Engineer: The target is the bromodomain of human histone acetyltransferase KAT2A: KDPDQLYTTLKNLLAQIKSHPSAWPFMEPVKKSEAPDYYEVIRFPIDLKTMTERLRSRYYVTRKLFVADLQRVIANCREYNPPDSEYCRCASALEKFFYFKLKEG

The starting antibody Fv, each chain numbered sequentially, is: VH: EVQLVQSGAEVKKPGSSVKVSCKASGGDFRRYIISWVRQAPGQGLEWMGGIFPIVDTTNYAQKFQGRVTITADESTSTAYMELSSLRSEDTAVYYCARLYSRSYYIDIWGQGTLVTVSS VL: NFMLTQPHSVSESPGKTVTISCTRSSGSIDKKILYWYQQRPGSAPTTVIYRAKYLASGVPDRFSGSIDSSSNSASLTISGLKTEDEADYYCQSYVGGPYYGVFGGGTKLTVL

Computed backbone of the complex, before any changes:
């Protein structure tokens, strides 16, 4: 597992995830003004901007750490939002997409 | 601060249509849901439908399906509710309401628009 | 679809505690989509409680909300009643998402 090859692989994958039509709910940290109780309910927040920053700082020394953060994006969404919400529909579509991409390579 | 300002009261004849406007100030208009709620004299609140501009999705309560049209103009931060085939029982105060899209929490109600349907 | 049933009216003396119930007719009551509103005569409603138990901005902490799954109901509780609490109170939940909801029939609170 060449660190530079892993970095490039994860950079490309994250870019594809961020350009997915269903990524819009997860692009930035949840604003307290949008969900005043969010940070009381969700103890370990994560979003795609924060993942981009972690990637740039070489935090993702394994693929496992990267996948864990993606899984937490989805899990937090399902924990906070009603299951038939627009946000949960986006989470499911994005989850399907990234598992497909992980299986490709 | 943030406000929802609705158009003025209207008097309408049975069979006609009414279009009520709701102008939002502040925030990113696309990220909020605008919903419409009415209240007939002496009655409770009744939800009509809403629009979520960022996903371009509109839905209506079954009771109003086919008679109500809800639209939004992002350039003016204004939502509209049009109710057609008006009847006397459509006499009510019509409210718009802004919802946080994540918590579904209504943070702002419009002041209400009285629509009177009489011959 | 479901209905939310509230008592038509409740009354209580200043300083006392009142509880307003809201019972869901079918399907399980869901704390993530349960809300309470206050409406004074001639005014638009204002939000009191969101997501079953959280206070809206500016609402005093003598207001509280809870869920009872065994009775499939929600409750709005107001302690230390004040005359300014006299209003209509509505519970509300959503159907299939946030585009429209279901209101309870409303409860008139009288403070004697």
């Amino acid at each position: 597992k060449d660190p530079d090859q892993l970095y490039t692989t994860l950079k490309n994958l994250l870019a594809q995830i961020k350009s997915h039509p269903s990524a819009w709910p997860f692009m930035e940290p949840v604003k307290k003004s949008e969900a005043p109780d969010y940070y009381e309910v969700i103890r370990f927040p994560i979003d795609l901007k924060t993942m981009t920053e972690r990637l740039r700082s070489r935090y993702y020394v394994t693929r496992k750490l990267f996948v864990a953060d993606l899984q937490r994006v989805i899990a937090n969404c399902r924990e906070y939002n009603p299951p038939d919400s627009e946000y949960c529909r986006c989470a499911s579509a994005l989850e399907k997409f990234f598992y497909f991409k992980l299986k490709e390579g | 601060e943030v406000q929802l300002v609705q158009s003025g009261a209207e008097v309408k004849k049975p069979g006609s249509s009414v279009k009520v406007s709701c102008k939002a100030s502040g925030g990113d208009f696309r990220r909020y849901i605008i919903s419409w709620v009415r209240q007939a004299p002496g009655q409770g609140l009744e939800w009509m439908g809403g629009i979520f501009p960022i996903v371009d999705t509109t839905n209506y309560a079954q009771k109003f399906q086919g008679r109500v049209t809800i639209t939004a103009d992002e350039s003016t931060s204004t939502a509209y509710m049009e109710l057609s085939s008006l009847r006397s029982e459509d006499t009510a105060v019509y409210y718009c309401a802004r919802l946080y899209s994540r918590s579904y929490y209504i943070d702002i109600w419009g002041q209400g628009t009285l629509v009177t349907v009489s011959s | 679809n479901f209905m939310l049933t509230q008592p038509h009216s409740v009354s209580e003396s200043p300083g006392k505690t009142v509880t307003i119930s809201c019972t869901r007719s079918s399907g399980s009551i869901d704390k993530k989509i349960l809300y309470w509103y206050q409406q004074r005569p001639g005014s638009a409603p204002t939000t009191v409680i969101y997501r079953a138990k959280y206070l809206a901005s500016g609402v005093p902490d003598r207001f509280s909300g809870s869920i009872d799954s065994s009775s499939n109901s929600a409750s709005l509780t107001i302690s230390g009643l004040k005359t300014e609490d006299e209003a209509d109170y509505y519970c509300q939940s959503y159907v299939g998402g946030p585009y429209y909801g279901v209101f309870g029939g409303g409860t008139k609170l009288t403070v004697l």

Analyst: All structures and effects on binding here are computed predictions, not measurements.

Engineer: Rate heavy-chain V55N in CDR-H2 together with Y104N in CDR-H3. The start has no reliable pose, so their original contacts are unknown.

Analyst: Neutral, most likely. The predicted pose stays uncertain, and neither change carries forward.

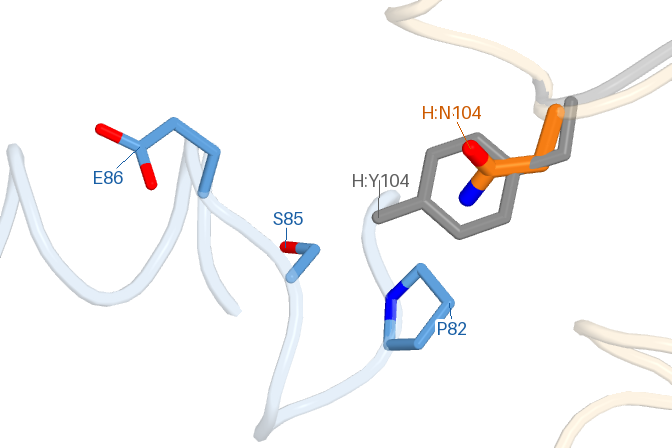
Heavy-chain Y104N near target Pro82, Ser85 and Glu86, with the old side chain gray, the new orange and target residues blue. In every panel, a dashed line is a polar contact in that particular model; a bond that most other predictions lack is treated as absent in the text.

Engineer: Up, down or flat: binding after heavy-chain S103Y in CDR-H3, where contacts are also unknown?

Analyst: Down, in the prediction. Without a trustworthy pose, the cause is unclear.

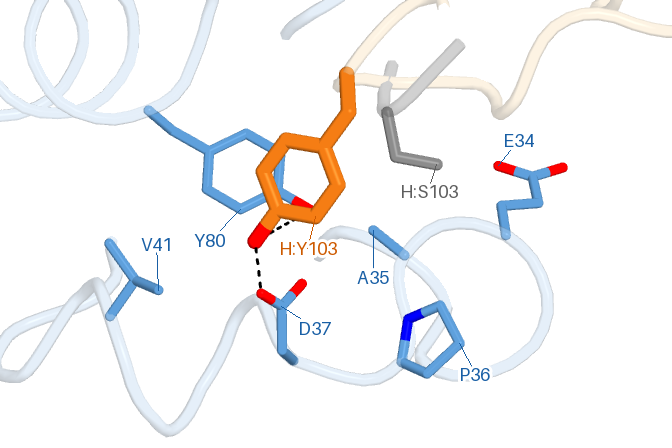
Heavy-chain S103Y near target Glu34, Pro36 and Tyr80.

Engineer: Is light-chain G96A in CDR-L3, again without known contacts, likely to harm binding?

Analyst: No, it is predicted to be neutral. The pose remains unsettled, and the start remains the working design.

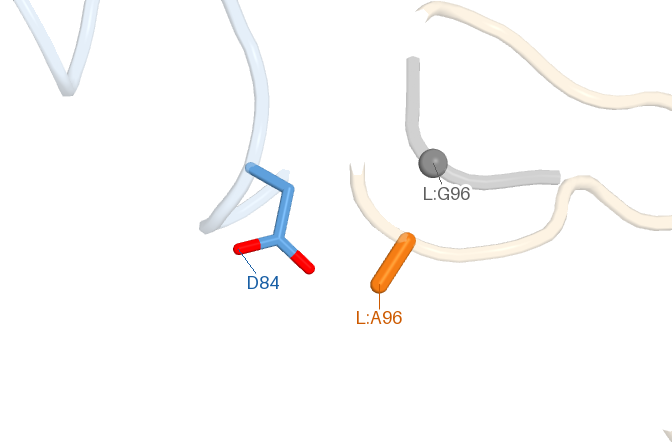
Light-chain G96A near target Asp84.

Engineer: Would you keep or drop light-chain Y54R? This CDR-L2 tyrosine has no established partner.

Analyst: Keep it; predicted binding improves, making this the working design. A pose emerges in which the arginine rests against target Asp37 and forms salt bridges with Asp37 and Glu40. Its positive charge probably anchors the antibody on this acidic patch.

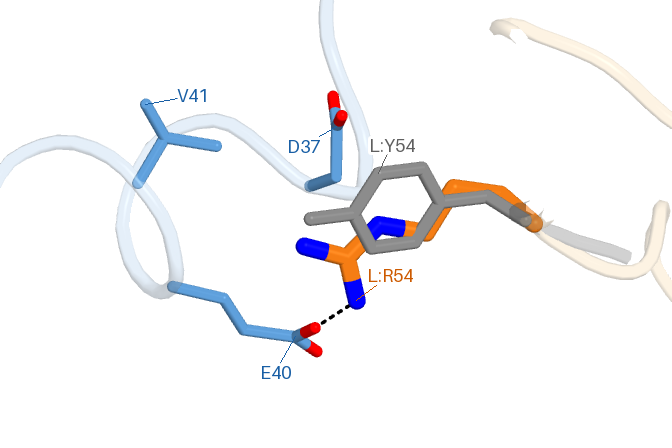
Light-chain Y54R near target Asp37, Glu40 and Val41.

Engineer: Heavy-chain Val55 touches target Trp24, and light-chain Arg54 holds that acidic pair. With heavy-chain V55Y and light-chain R54F, would binding suffer?

Analyst: Yes, predicted binding suffers. The tyrosine finds no stable partner, the phenylalanine meets target Val41, and other contacts rearrange. Losing the salt bridges is a plausible cause, though this round cannot separate the changes.

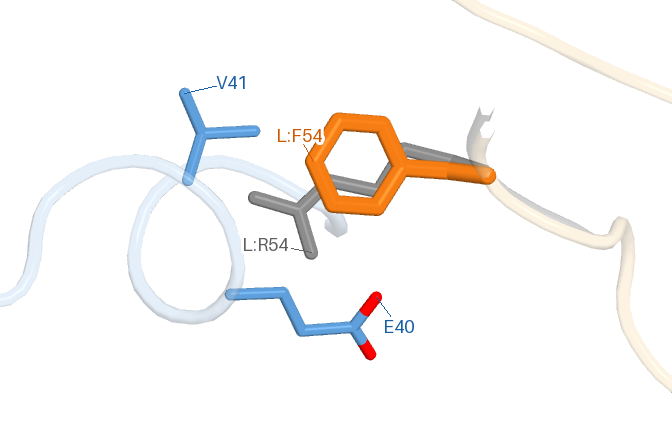
Light-chain R54F near target Glu40 and Val41, with the old binder overlaid on the new pose.

Engineer: Does heavy-chain Y100P improve or spoil binding? This CDR-H3 tyrosine lies against target Ser33 and Glu34, hydrogen-bonding to the Ser33 backbone.

Analyst: It probably spoils predicted binding. Proline retains only the Glu34 contact, and heavy-chain Ser101 loses its backbone hydrogen bond to target Tyr87. Proline's rigidity may distort the loop.

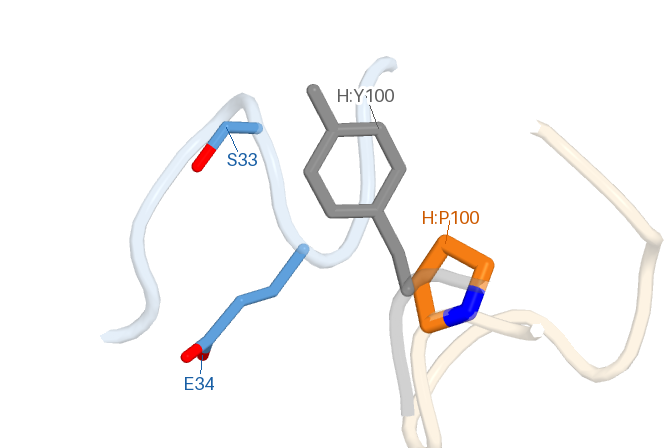
Heavy-chain Y100P near target Ser33 and Glu34.

Engineer: Rate heavy-chain F52L, where the CDR-H2 phenylalanine contacts target Trp24.

Analyst: Neutral, by the prediction, so phenylalanine stays. Leucine still reaches Trp24 and adds target Glu86, while contacts elsewhere come and go. An aromatic ring seems dispensable here.

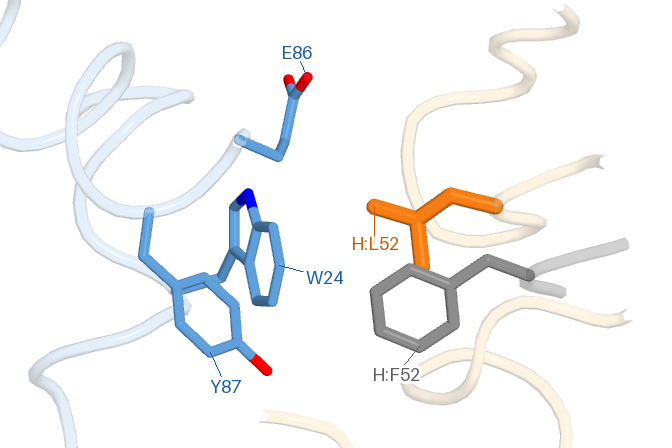
Heavy-chain F52L near target Trp24, Glu86 and Tyr87.

Engineer: Heavy-chain Arg102 forms a salt bridge with target Glu34, hydrogen-bonds to the Pro25 backbone and touches Val30 and Tyr87. Light-chain framework Tyr50 touches target Pro36 and Asp37. Up, down or flat after heavy-chain R102I plus light-chain Y50V?

Analyst: Predicted binding goes down. Isoleucine fits against target Val30, Glu34, Tyr80 and Tyr87 but cannot make arginine's polar bonds, while the short valine has no lasting contact. Either loss could be responsible.

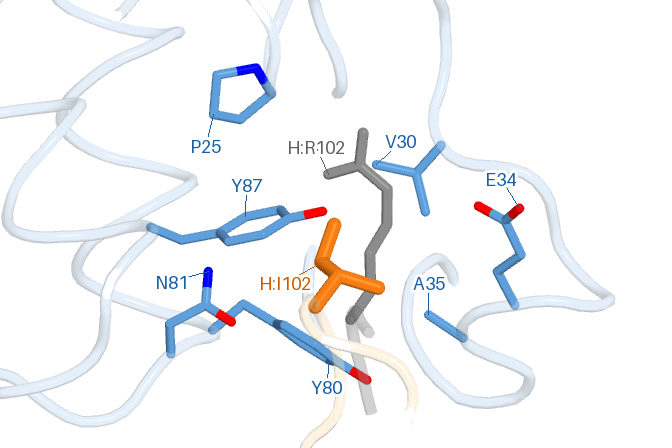
Heavy-chain R102I near target Pro25, Val30, Glu34 and Tyr87.

Engineer: Is light-chain K32N likely to be harmful? This CDR-L1 lysine hydrogen-bonds to the target backbone at Glu79 and Asn81, and contacts Tyr80 and Pro82.

Analyst: No, the prediction is neutral, and lysine stays. Asparagine only grazes target Glu79 and Pro82, but new heavy-chain hydrogen bonds to the target backbone at Ser33 and Glu34 may compensate.

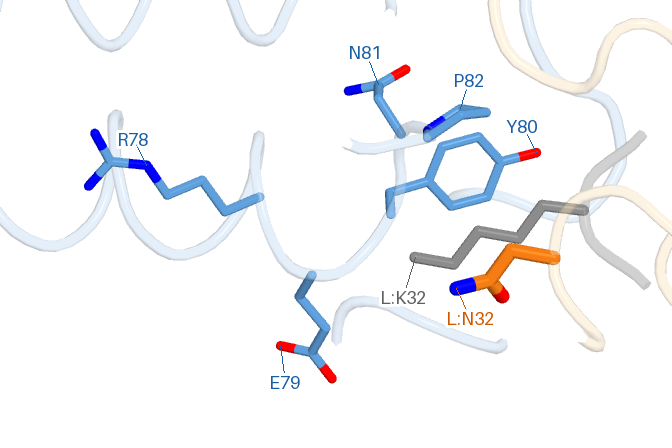
Light-chain K32N near target Glu79, Asn81 and Pro82.

Engineer: Keep or drop light-chain K32Y, replacing that same backbone-binding lysine?

Analyst: Drop it; modelled binding suffers. Tyrosine shifts to target Pro83 and Asp84, hydrogen-bonding to the latter, and heavy-chain contacts rearrange. Since asparagine is tolerated, the ring's bulk is a likelier problem than the lost charge.

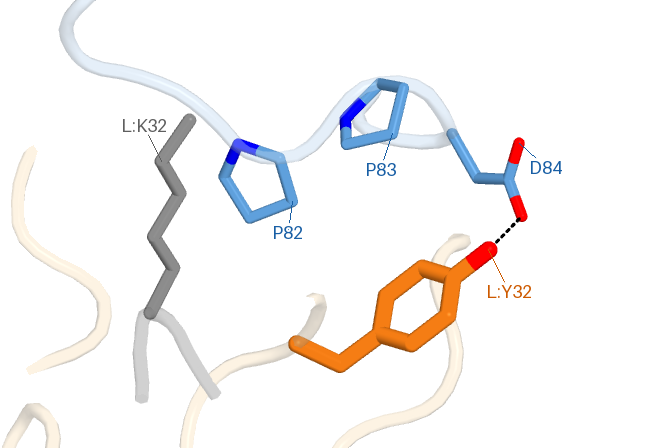
Light-chain K32Y near target Pro82, Pro83 and Asp84, with the old binder overlaid on the new pose.

Engineer: Heavy-chain Ile54 in CDR-H2 leans on target Trp24. Would binding suffer with I54L?

Analyst: No, predicted binding actually improves, and the change joins the working design. Leucine makes no consistent target contact here, so the contacts do not explain the gain.

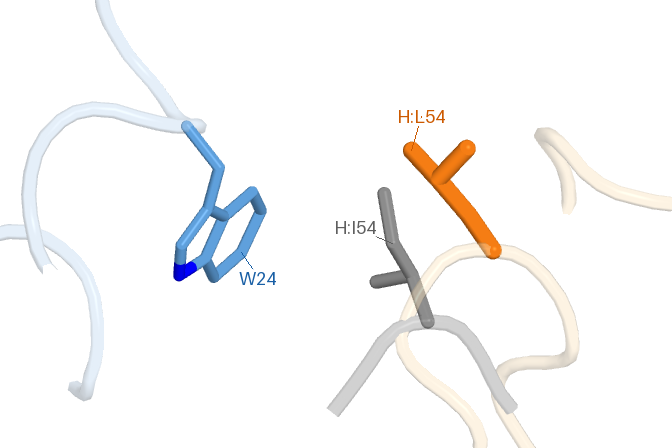
Heavy-chain I54L near target Trp24.

Engineer: Does heavy-chain Y100L tend to improve or spoil binding? The tyrosine now touches target Ser33, Glu34 and Pro36.

Analyst: It is predicted to improve it, and carries forward. Leucine keeps the Glu34 and Pro36 contacts. Heavy-chain Leu54 now reaches target Trp24 and heavy-chain Ser101 hydrogen-bonds to target Tyr87, although some other CDR-H3 contacts vanish. A smaller side chain without proline's constraint may let the loop settle better.

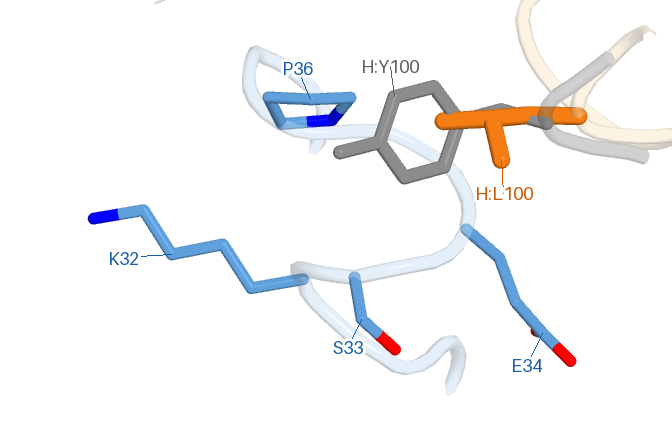
Heavy-chain Y100L near target Ser33, Glu34 and Pro36.

Engineer: Rate light-chain G96N, where the glycine just brushes target Asp84.

Analyst: Neutral, as computed, so it is not adopted. Asparagine's contact is equally faint, and a new hydrogen bond from the light-chain Gly97 backbone to target Asp84 brings no evident benefit.

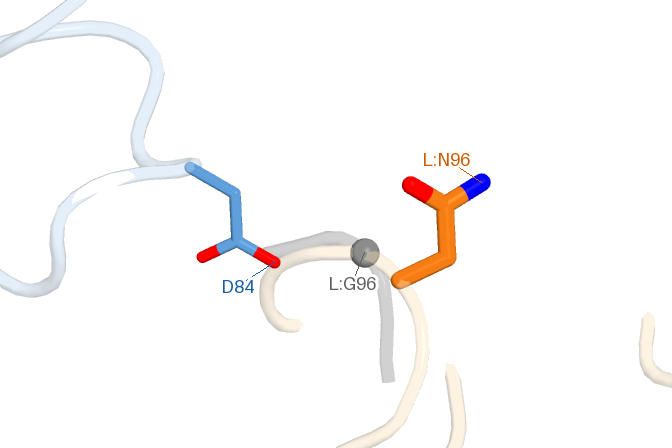
Light-chain G96N near target Asp84.

Engineer: Up, down or flat after heavy-chain V55Y alone? The valine sits against target Trp24.

Analyst: Flat, in the prediction, so valine stays. Tyrosine holds Trp24 while heavy-chain Leu54 loses it, perhaps an even trade. This points toward light-chain R54F as the trouble in the earlier pair, though the working design has since changed.

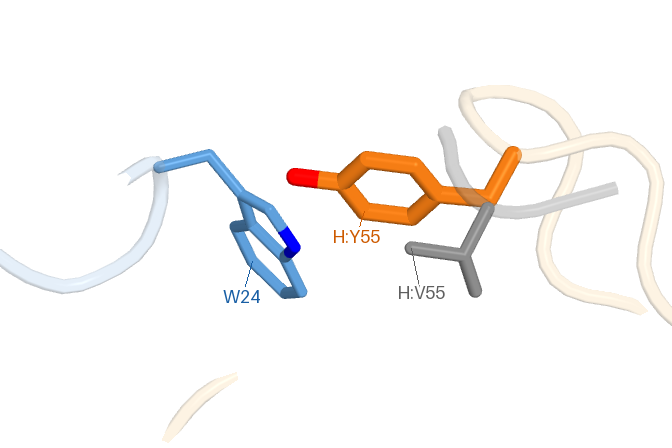
Heavy-chain V55Y near target Trp24.

Engineer: Is light-chain A56P likely to hurt? This CDR-L2 alanine has no regular target contact.

Analyst: Yes, it is predicted to be harmful. Proline has none either. Heavy-chain Arg31 ends up near the like-charged target Lys31, and proline might strain the loop carrying light-chain Arg54, but the contacts give no firm explanation.

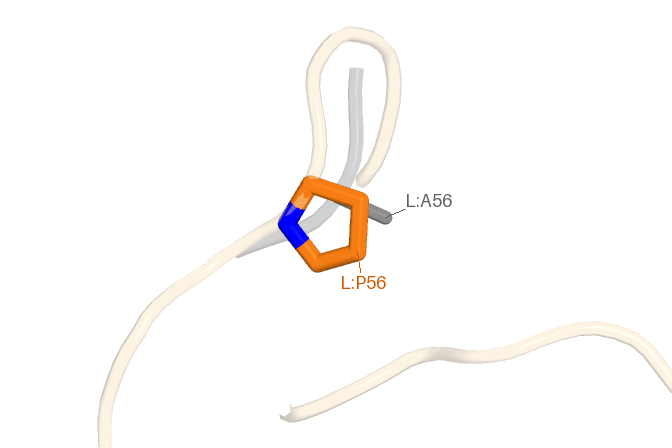
Light-chain A56P, with no target residue close enough to draw.

Engineer: Keep or drop light-chain G96N with P98T? In CDR-L3, the glycine skims target Asp84 and the proline has no persistent partner.

Analyst: Keep both in the working design; predicted binding improves greatly. Asparagine now nestles against target Pro83, threonine makes no stable contact, and heavy-chain Phe52 gains target Tyr87. Removing proline may free the loop to position the asparagine. However, G96N alone is neutral and P98T is never tried alone, so the gain could belong to P98T or to the combination.

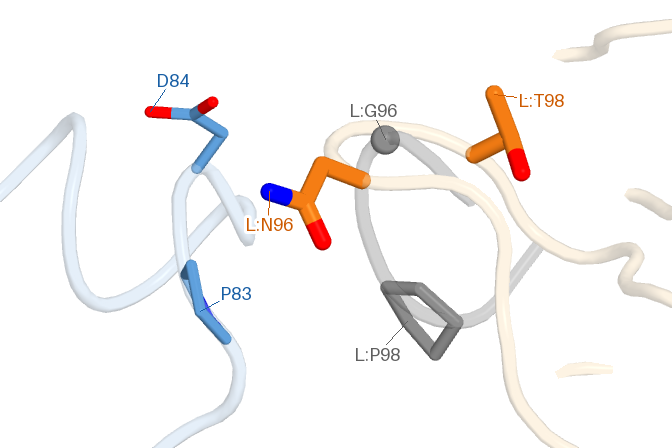
Light-chain G96N and P98T near target Pro83 and Asp84, with the old binder overlaid on the new pose.

Engineer: Heavy-chain Leu54 contacts target Trp24, while heavy-chain Ser101 touches and hydrogen-bonds to target Tyr87. Would binding suffer with L54I and S101I together?

Analyst: Yes, it is expected to suffer. Heavy-chain Ile54 loses hold of Trp24, and heavy-chain Ile101 meets target Glu34 and Tyr87 without the hydrogen bond. Undoing an earlier gain and removing the hydroxyl could both contribute.

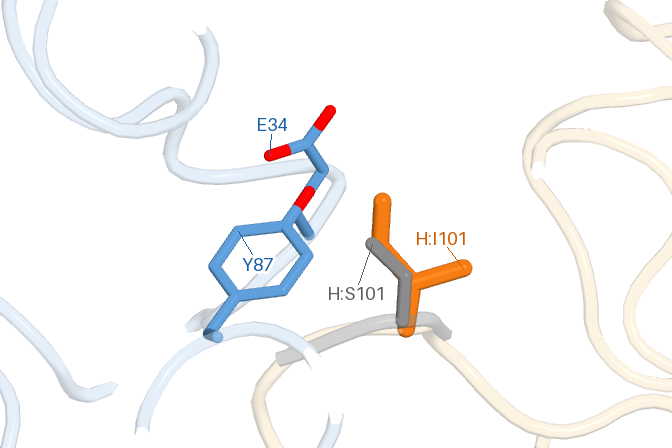
Heavy-chain S101I near target Glu34 and Tyr87.

Engineer: Which design ranks best overall?

Analyst: The one with heavy-chain I54L and Y100L and light-chain Y54R, G96N and P98T. Its interface is confidently modelled, and its predicted binding is far better than the start's: VH: EVQLVQSGAEVKKPGSSVKVSCKASGGDFRRYIISWVRQAPGQGLEWMGGIFPLVDTTNYAQKFQGRVTITADESTSTAYMELSSLRSEDTAVYYCARLLSRSYYIDIWGQGTLVTVSS VL: NFMLTQPHSVSESPGKTVTISCTRSSGSIDKKILYWYQQRPGSAPTTVIYRAKRLASGVPDRFSGSIDSSSNSASLTISGLKTEDEADYYCQSYVNGTYYGVFGGGTKLTVL

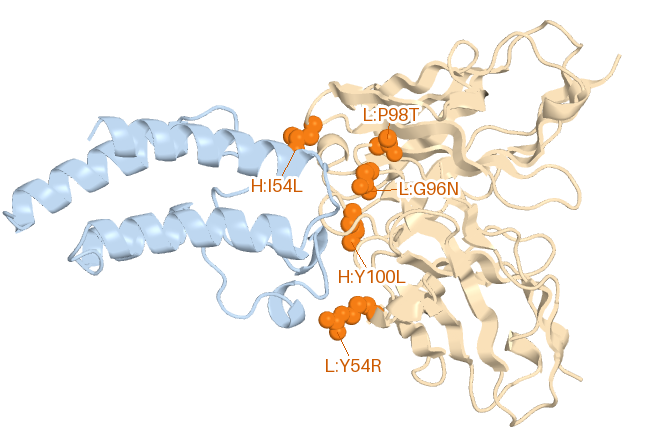
The final complex, target pale blue and binder pale orange, with side chains differing from the start as orange spheres.

Engineer: What does this target want from a binder?

Analyst: The predictions favor positive charges facing its acidic residues: light-chain Arg54 at target Asp37 and Glu40, light-chain Arg51 at Asp37, and heavy-chain Arg102 at target Glu34. Of these, only Arg54 is supported by a single change.

They also favor hydrophobic packing, with heavy-chain Leu54 and Val55 on target Trp24, heavy-chain Phe52 on target Glu86 and Tyr87, and heavy-chain Leu100 and light-chain Tyr50 on target Pro36. Small polar heavy-chain Ser101 and Ser103 hydrogen-bond to target Tyr87 and the Glu34 backbone, respectively. Light-chain Lys32 bonds to the target backbone, though asparagine is tolerated, and light-chain Asn96 is favored beside target Pro83 when paired with light-chain Thr98.

The predictions argue against tyrosine at light-chain 32 or heavy-chain 103, proline at light-chain 56 and probably heavy-chain 100, and, on the evidence of paired changes, trading salt bridges or hydrogen bonds for hydrophobic contact alone.